A nanobody against a probable aspartate racemase

The target is a probable aspartate racemase from Alphaproteobacteria, possibly a single domain of it, and the binder is a nanobody. Every structure and outcome here is computed, and none has been checked by experiment.

Target sequence: MPGLRRIGILGGMGVEATLELMKRVHAATPAEDDQDHVPMFVDMNPQVPSRIRHVIEKTGPDPGPVLAQMAARLELAGAQVLAMPCNTAHLYATQIEDAVGISLLNMPKLACAQAAQGMKRGGIVGILASPATNSSGLFGNFLARHEVQSAFPENEDGILASIRRIKKSGPTQTDITLLEREAASLVRRGAERVIIGCSEFSLVSERIRCPVPILDTLDVLVSEIVSFSGVRTKSPA

Starting design: QLQLVESGGGLVQAGGSMRLSCAASRNDGILWMGWHRQAPGKQRELVAKILEDLPLYADSVKGRFTISRDNTKNTVYLQMNSLKVEDTAVYYCAAKEEGLKDVYWGQGTQVTVSS

Here is the predicted structure of the unmutated complex.
């Protein structure tokens, strides 16, 4: 009898975001017994060098080789696809993909494709994400493939400070208030949709009020993981 | 484009040893080479990989199998010791070039471990 397909998770970037991915995958799985749940190999590695430090500050060790070795070890453990609950880490997606013969579920790419569905050419998607993803073009390049534009918060220092606070102490009302203010600003600048493009912000994404549709990249990844694994959904009829 | 040719398979008794070889038509630009195996009625599984100079192994073969690479001969080897009946499979060489998406495959070589 064929079993569920196995997922390899490159985790620890951050730890709480990785735990949240696992929790949401579990919650999204219609299961009656333990064996119905998605089988996972998780490399919880908080020692991966800082992506923000390497990309923004141009200092510190390169995360790429570490991520490539994590990917290869997950493949050898039996993973049939890789997932990584960190949008910024996808700047190294080519190095990860090069190291293995299995695919990477590219969270920001998939989320941008979903956010762009039904948008007219030249529409704007607002991005609540690390400044590193703006300066590198991560979301902007994926959205451009769908002929839509990206807009980022002008308050880069506030966004970065919020990410650091959440990584250190978990999210608070201060973070929710900041994200709602920045989302409202993006909508005033013409955003028709808003992506939550930071896995730390995913921890509070359900609590963020926004006047346009909001899409959490983590939820997109959850759906892809559940679909890939072959978990049976209940018949709609 | 890149061609991989396996050799060295055959019949061996449990507890025995065997060495597989995989010759690549060229070696420049190859990021990793490795071995998969497929037992009857089973899915193909990765057994060992050498990523640049880093050898990696599946848990089922760790300590018994050794992968090595001779860049002067464009060849990767799989030394298989303490063979078990469960190691019976067709063994496929695989390789990937840096920056390219496709995995290249050999034709496979049969390894049969008798009790």

Residues are numbered sequentially along each chain, without an antibody numbering scheme. The nanobody sits across two helical stretches of the target, Ala68 to Leu76 and Thr94 to Ala99, and the loop residues Val100 and Gly101.

All three of its binding loops take part. In CDR1, Leu31 and Trp32 meet the end of the second stretch. In CDR2, Lys49 reaches both stretches, while Leu51 rests on target Ala99, Leu54 on target Gln69, and Leu56 on target Ala72 and Leu76. In CDR3, Lys96 and Gly99 form hydrogen bonds where the second stretch gives way to the loop. The binder's framework adds Leu46, against target Glu75 and Leu76. This design is the first running best.

1. The first variant swaps glycine 99 to serine in CDR3, where the glycine backbone hydrogen bonds to target Asp98. Predicted affinity decreases sharply. The variant has no reliable placement on the target, so its contacts are unknown. Glycine allows backbone shapes and close approaches that other residues resist, and this loop may depend on that freedom.

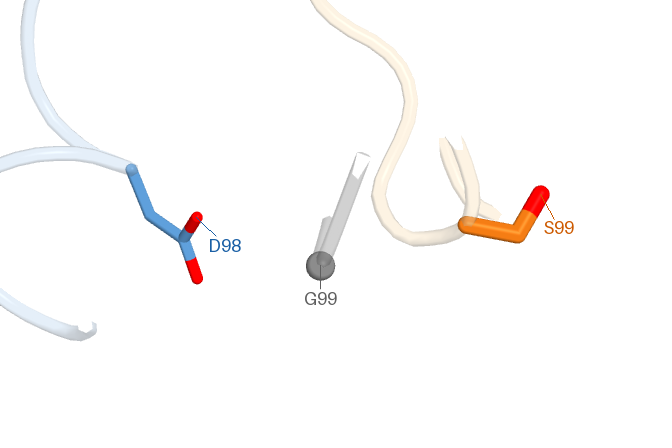
Glycine 99 to serine, laid onto the earlier design's pose near target Asp98, with the old residue in gray, the new side chain in orange and the target in blue. Only one of the repeated predictions is pictured each time, with dashes for its possible hydrogen bonds; the discussion ignores those that don't recur across predictions.

2. Also in CDR3, the swap is lysine 96 to valine. The lysine hydrogen bonds to the backbone of target Glu97 and Val100. Computed binding goes down a long way, and no dependable complex emerges. Valine is short and its side chain cannot donate a hydrogen bond, so it probably forfeits both links.

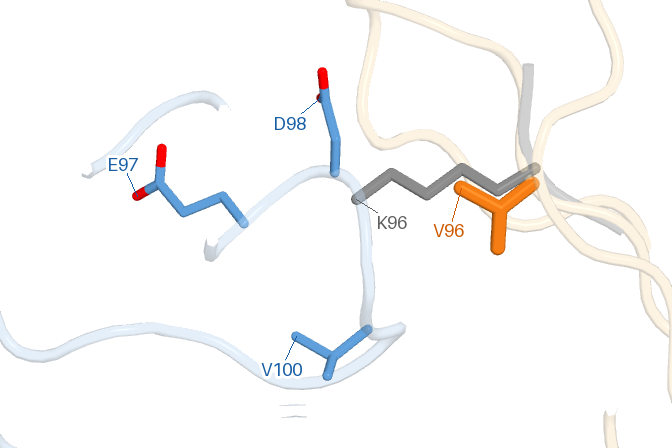
Lysine 96 to valine, overlaid on the earlier pose with target Glu97, Asp98 and Val100.

3. This variant changes lysine 49 to histidine in CDR2. The lysine forms a salt bridge with target Glu75 and a hydrogen bond to the backbone of target Ala99. The result is a large decrease in predicted affinity, with the nanobody's position left uncertain. Histidine is shorter and mostly uncharged at neutral pH, which likely makes it a poor bridge between the two helical stretches.

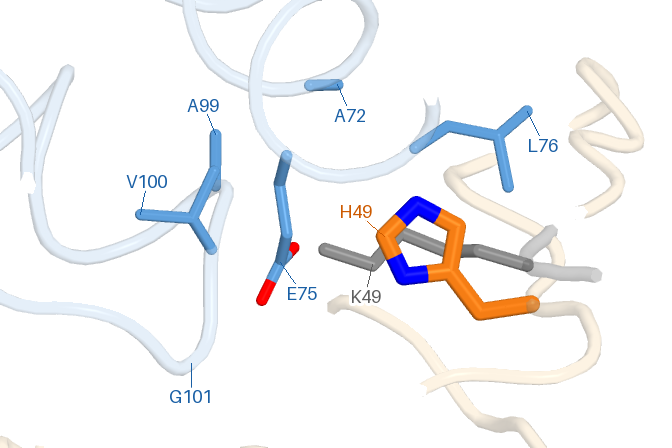
Lysine 49 to histidine among target residues including Glu75, Leu76 and Ala99.

4. Swapping glycine 99 to alanine adds a methyl group to the CDR3 residue whose backbone bonds to target Asp98. Computed binding goes down steeply, and the variant cannot be placed with confidence. Serine and alanine differ in polarity yet fare alike, suggesting that even a small side chain is too much here.

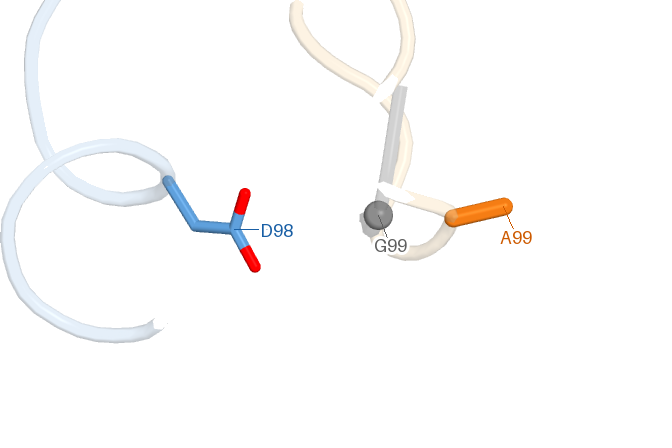
Glycine 99 to alanine beside target Asp98.

5. In CDR1, the swap is tryptophan 32 to phenylalanine. The tryptophan hydrogen bonds to the backbone of target Asp98 and lies against target Ala99 and Val100. Predicted affinity increases, and this variant becomes the running best. Phe32 contacts all three target residues, although the ring's hydrogen bond is gone, as is the one from binder Gly99 to target Asp98. The smaller ring may fit this surface well enough to outweigh both losses.

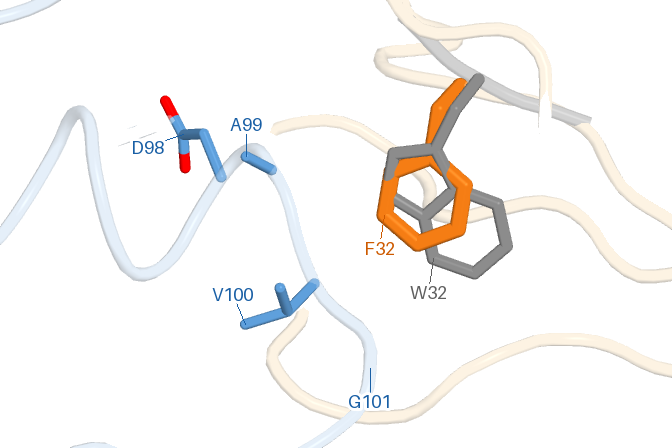
Tryptophan 32 to phenylalanine with target Asp98, Ala99, Val100 and Gly101.

6. With Phe32 carried forward, the next swap is leucine 31 to tryptophan, at the neighboring CDR1 position that leans on target Asp98. Computed binding goes down by a wide margin. No trustworthy arrangement of the two proteins is found. A plausible reason is that the bulky double ring crowds the target helix or distorts its own loop.

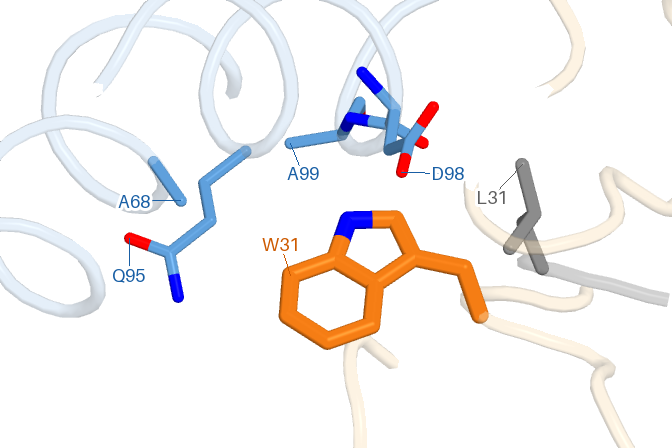
Leucine 31 to tryptophan with target Ala68, Gln95, Asp98 and Ala99.

7. This variant takes alanine 58 to leucine in CDR2, where the alanine only grazes target Leu76. Predicted affinity is essentially unchanged, and the swap is not kept. Leu58 makes the same marginal contact, so the position probably lies too near the rim for extra hydrophobic bulk to matter.

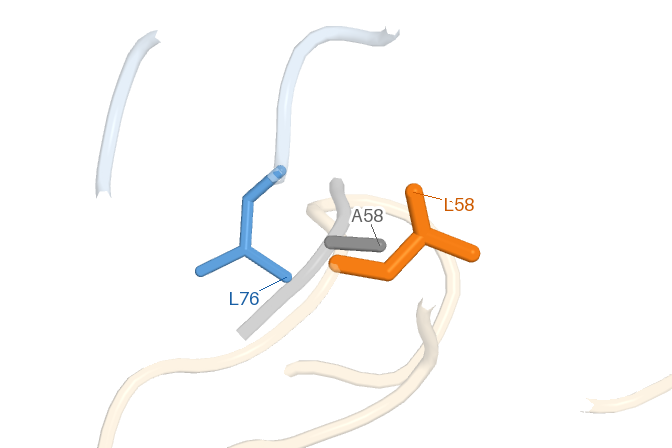
Alanine 58 to leucine near target Leu76.

8. In the binder's CDR3, glutamate 97 to leucine replaces a residue that has no consistent contact with the target. Computed binding goes up, and Leu97 joins Phe32 in the running best. The leucine has no lasting target partner either, so the contacts do not explain the gain. Removing a negative charge might ease the approach to an acidic patch, or the swap might change the loop's shape.

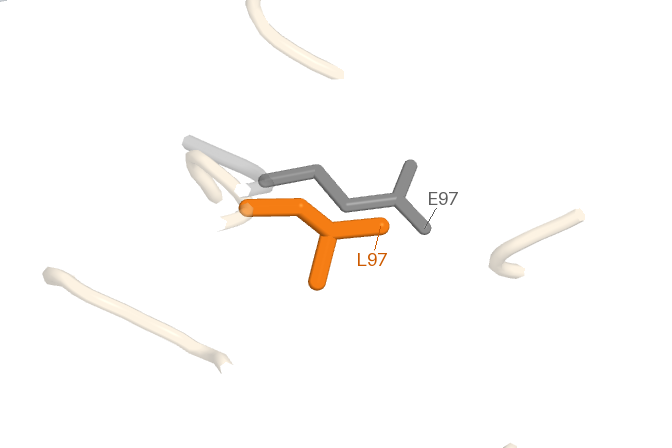
Glutamate 97 to leucine in the binder, with no target residue close enough to be drawn.

9. The swap of lysine 96 to phenylalanine puts an aromatic ring in place of the CDR3 side chain that bonds to the backbone of target Glu97 and Val100. Predicted affinity decreases greatly, and the binding geometry is unresolved. Phenylalanine is larger than valine but equally unable to supply those bonds, which suggests that bulk cannot stand in for the amino group.

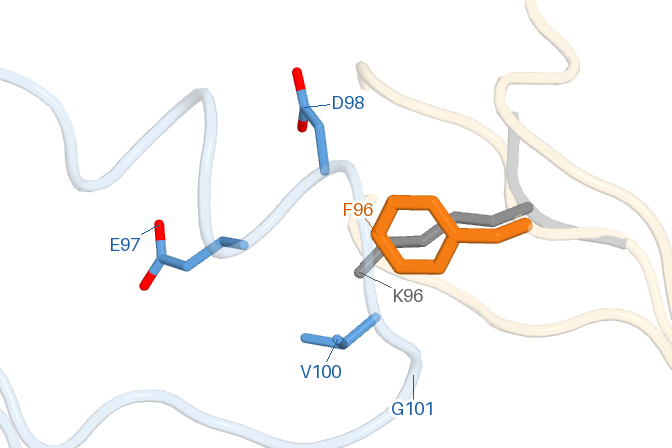
Lysine 96 to phenylalanine, set on the earlier pose with target Glu97, Asp98, Val100 and Gly101.

10. In CDR2, lysine 49 to glycine removes the side chain that pairs with target Glu75 and bonds to the backbone of target Ala99. Computed binding goes far down, leaving no credible model of the complex. Glycine offers neither charge nor reach, so both links are presumably lost.

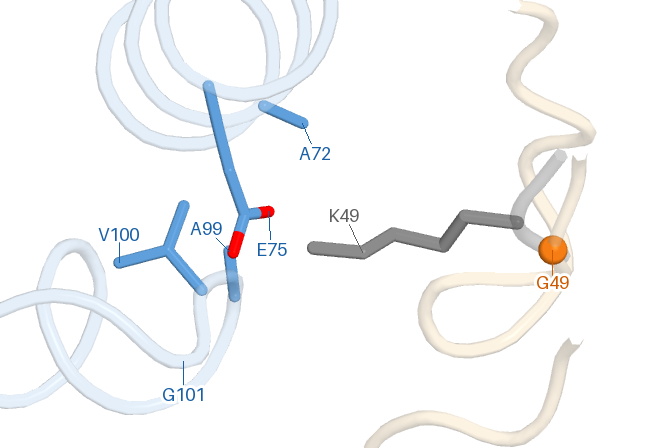
Lysine 49 to glycine, overlaid on the earlier pose near target Ala72, Glu75 and Ala99.

11. The next variant swaps leucine 56 to tyrosine in CDR2. In the running best, this leucine nestles against target Ala72, Arg73 and Leu76. There is a steep decrease in predicted affinity, and the nanobody has no well-defined position. This largely nonpolar patch of helix may suit a compact aliphatic side chain better than a long ring with a polar tip.

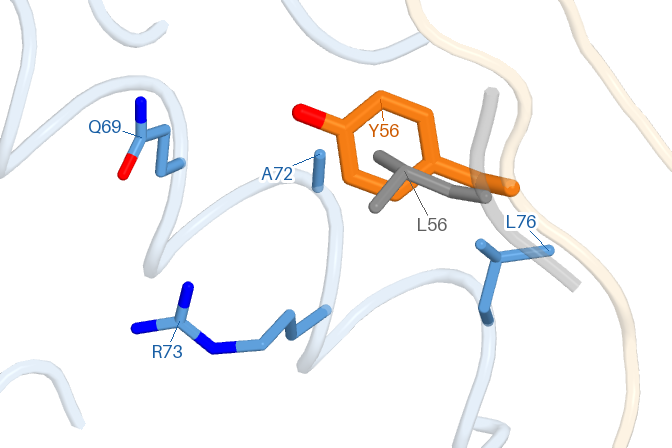
Leucine 56 to tyrosine with target Gln69, Ala72, Arg73 and Leu76.

12. Changing lysine 49 to glutamine offers a neutral amide to the lysine's partners, target Glu75 and the backbone of target Ala99. Computed binding goes down heavily, and the placement is too uncertain to read contacts from. Glutamine can donate hydrogen bonds but is shorter and cannot form a salt bridge, so polarity alone appears insufficient.

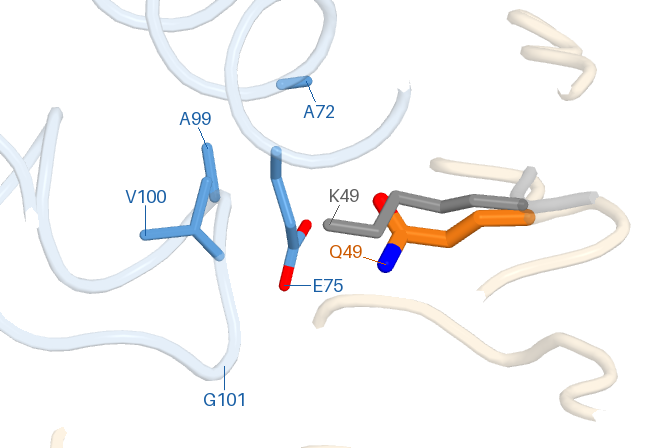
Lysine 49 to glutamine, laid onto the earlier pose near target Ala72, Glu75 and Ala99.

13. Here the swap is tyrosine 57 to leucine, at a CDR2 position that just brushes target Leu76. Predicted affinity holds about level, and the running best keeps its tyrosine. Leu57 touches target Leu76 as lightly as before, while binder Leu56 loses its contact with target Arg73. Neither that contact nor the tyrosine ring seems to contribute much.

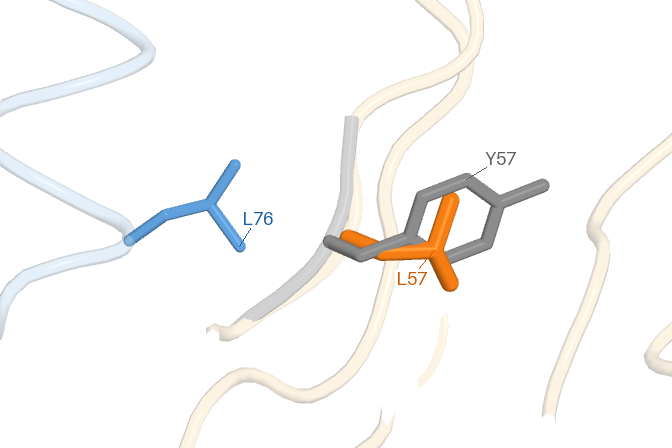
Tyrosine 57 to leucine beside target Leu76.

14. Swapping lysine 96 to glutamate reverses the charge of the CDR3 residue bonded to the backbone of target Glu97 and Val100. Predicted affinity decreases sharply, with no convincing bound arrangement. Backbone carbonyls at the end of a helix generally welcome a positive hydrogen bond donor, especially with acidic side chains nearby. Valine, phenylalanine and glutamate all lack such a group, which probably explains their shared result.

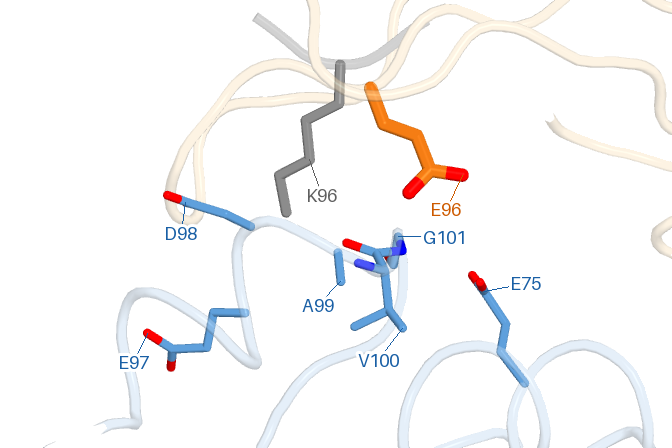
Lysine 96 to glutamate, set on the earlier pose among target residues including Glu97, Asp98 and Val100.

15. In CDR1, leucine 31 to valine shortens the side chain that rests on target Asp98. Computed binding goes up, and the running best now carries Val31 along with Phe32 and Leu97. Valine keeps the contact, and the backbone hydrogen bond from binder Gly99 to target Asp98 returns. Taken with the tryptophan result, this suggests that space is tight and a smaller residue lets the loops settle more closely.

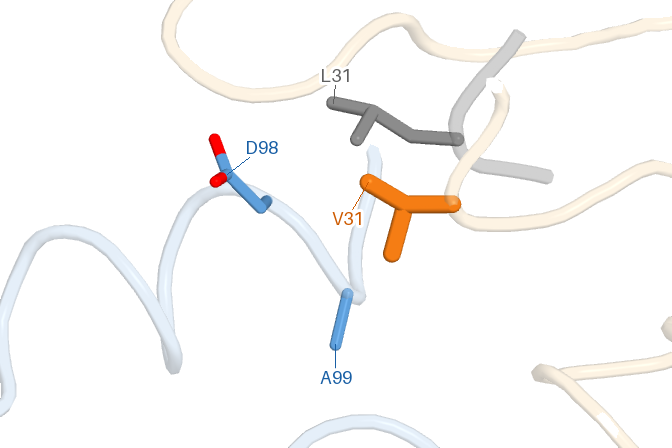
Leucine 31 to valine with target Asp98 and Ala99.

16. This variant changes leucine 51 to phenylalanine in CDR2, where the leucine now lies against target Gln69 and Ala99. A large decrease in predicted affinity follows. Phe51 keeps target Ala99 but trades Gln69 for Ala68. Binder Lys49 and Val103 gain contacts with target Leu76 and Gly101, respectively, while binder Phe32 and Leu56 lose theirs with target Asp98 and Arg73. The ring may wedge the nanobody into a poorer overall fit despite the new contacts.

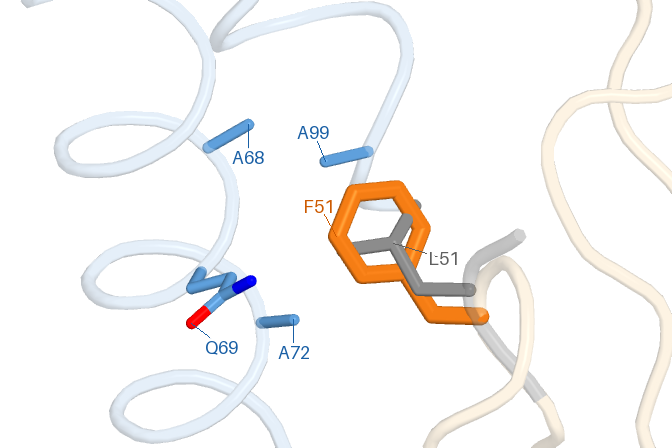
Leucine 51 to phenylalanine with target Ala68, Gln69, Ala72 and Ala99.

17. The swap of lysine 49 to valine puts a short, branched side chain where the lysine engages target Glu75 and the backbone of target Ala99. Computed binding goes down a great deal. Val49 makes neither link and only skims target Ala72 and Leu76. Binder Val103 picks up target Gly101, but binder Phe32 and Lys96 no longer press on target Asp98, and binder Leu56 leaves target Ala72. As with histidine, glycine and glutamine, the likely cause is the loss of a positive charge on a long side chain.

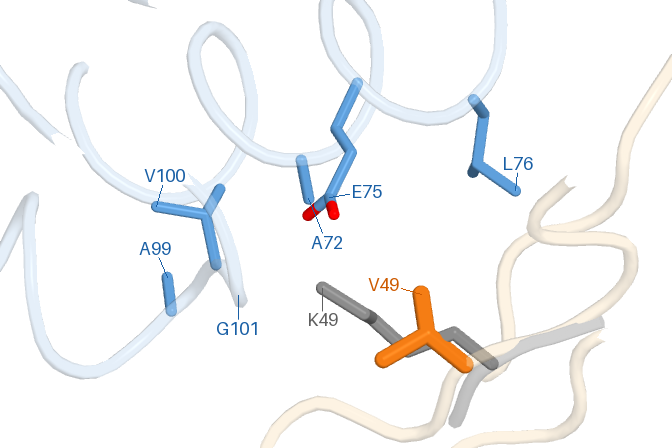
Lysine 49 to valine among target residues including Ala72, Glu75, Leu76 and Ala99.

The best design overall is variant 15, which combines leucine 31 to valine, tryptophan 32 to phenylalanine and glutamate 97 to leucine. Its predicted affinity is far higher than that of the starting design, and its interface is modelled with confidence.

Final design: QLQLVESGGGLVQAGGSMRLSCAASRNDGIVFMGWHRQAPGKQRELVAKILEDLPLYADSVKGRFTISRDNTKNTVYLQMNSLKVEDTAVYYCAAKLEGLKDVYWGQGTQVTVSS

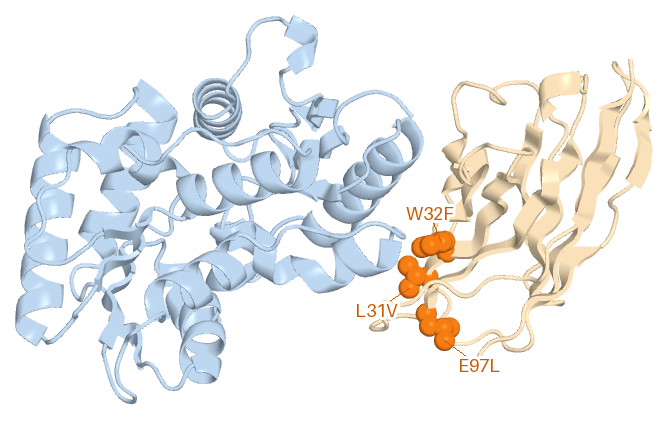
The whole final complex, with the target in pale blue, the binder in pale orange and the side chains that differ from the start as orange spheres.

Against this target, the predictions favor a binder anchored by two lysines. Lys49 joins target Glu75 to the backbone of target Ala99, and Lys96 bonds to the backbone of target Glu97 and Val100. Every replacement tried at either position greatly lowers computed binding, so both appear to need a long, positive hydrogen bond donor. Binder position 99, next to target Asp98, is best left as glycine.

Around these anchors, the predictions favor nonpolar side chains of modest size: valine at binder position 31, phenylalanine over tryptophan at 32, and leucine at 51 and 56. Binder Leu46 and Leu54 also lie against the target, though no variant tests them. Leucine is preferred to glutamate at binder position 97 without any steady contact, while leucine at 57 or 58 makes little difference. The changes to avoid are removing either lysine's charge, adding a side chain at binder position 99, and placing large aromatic rings at binder positions 31, 51 or 56.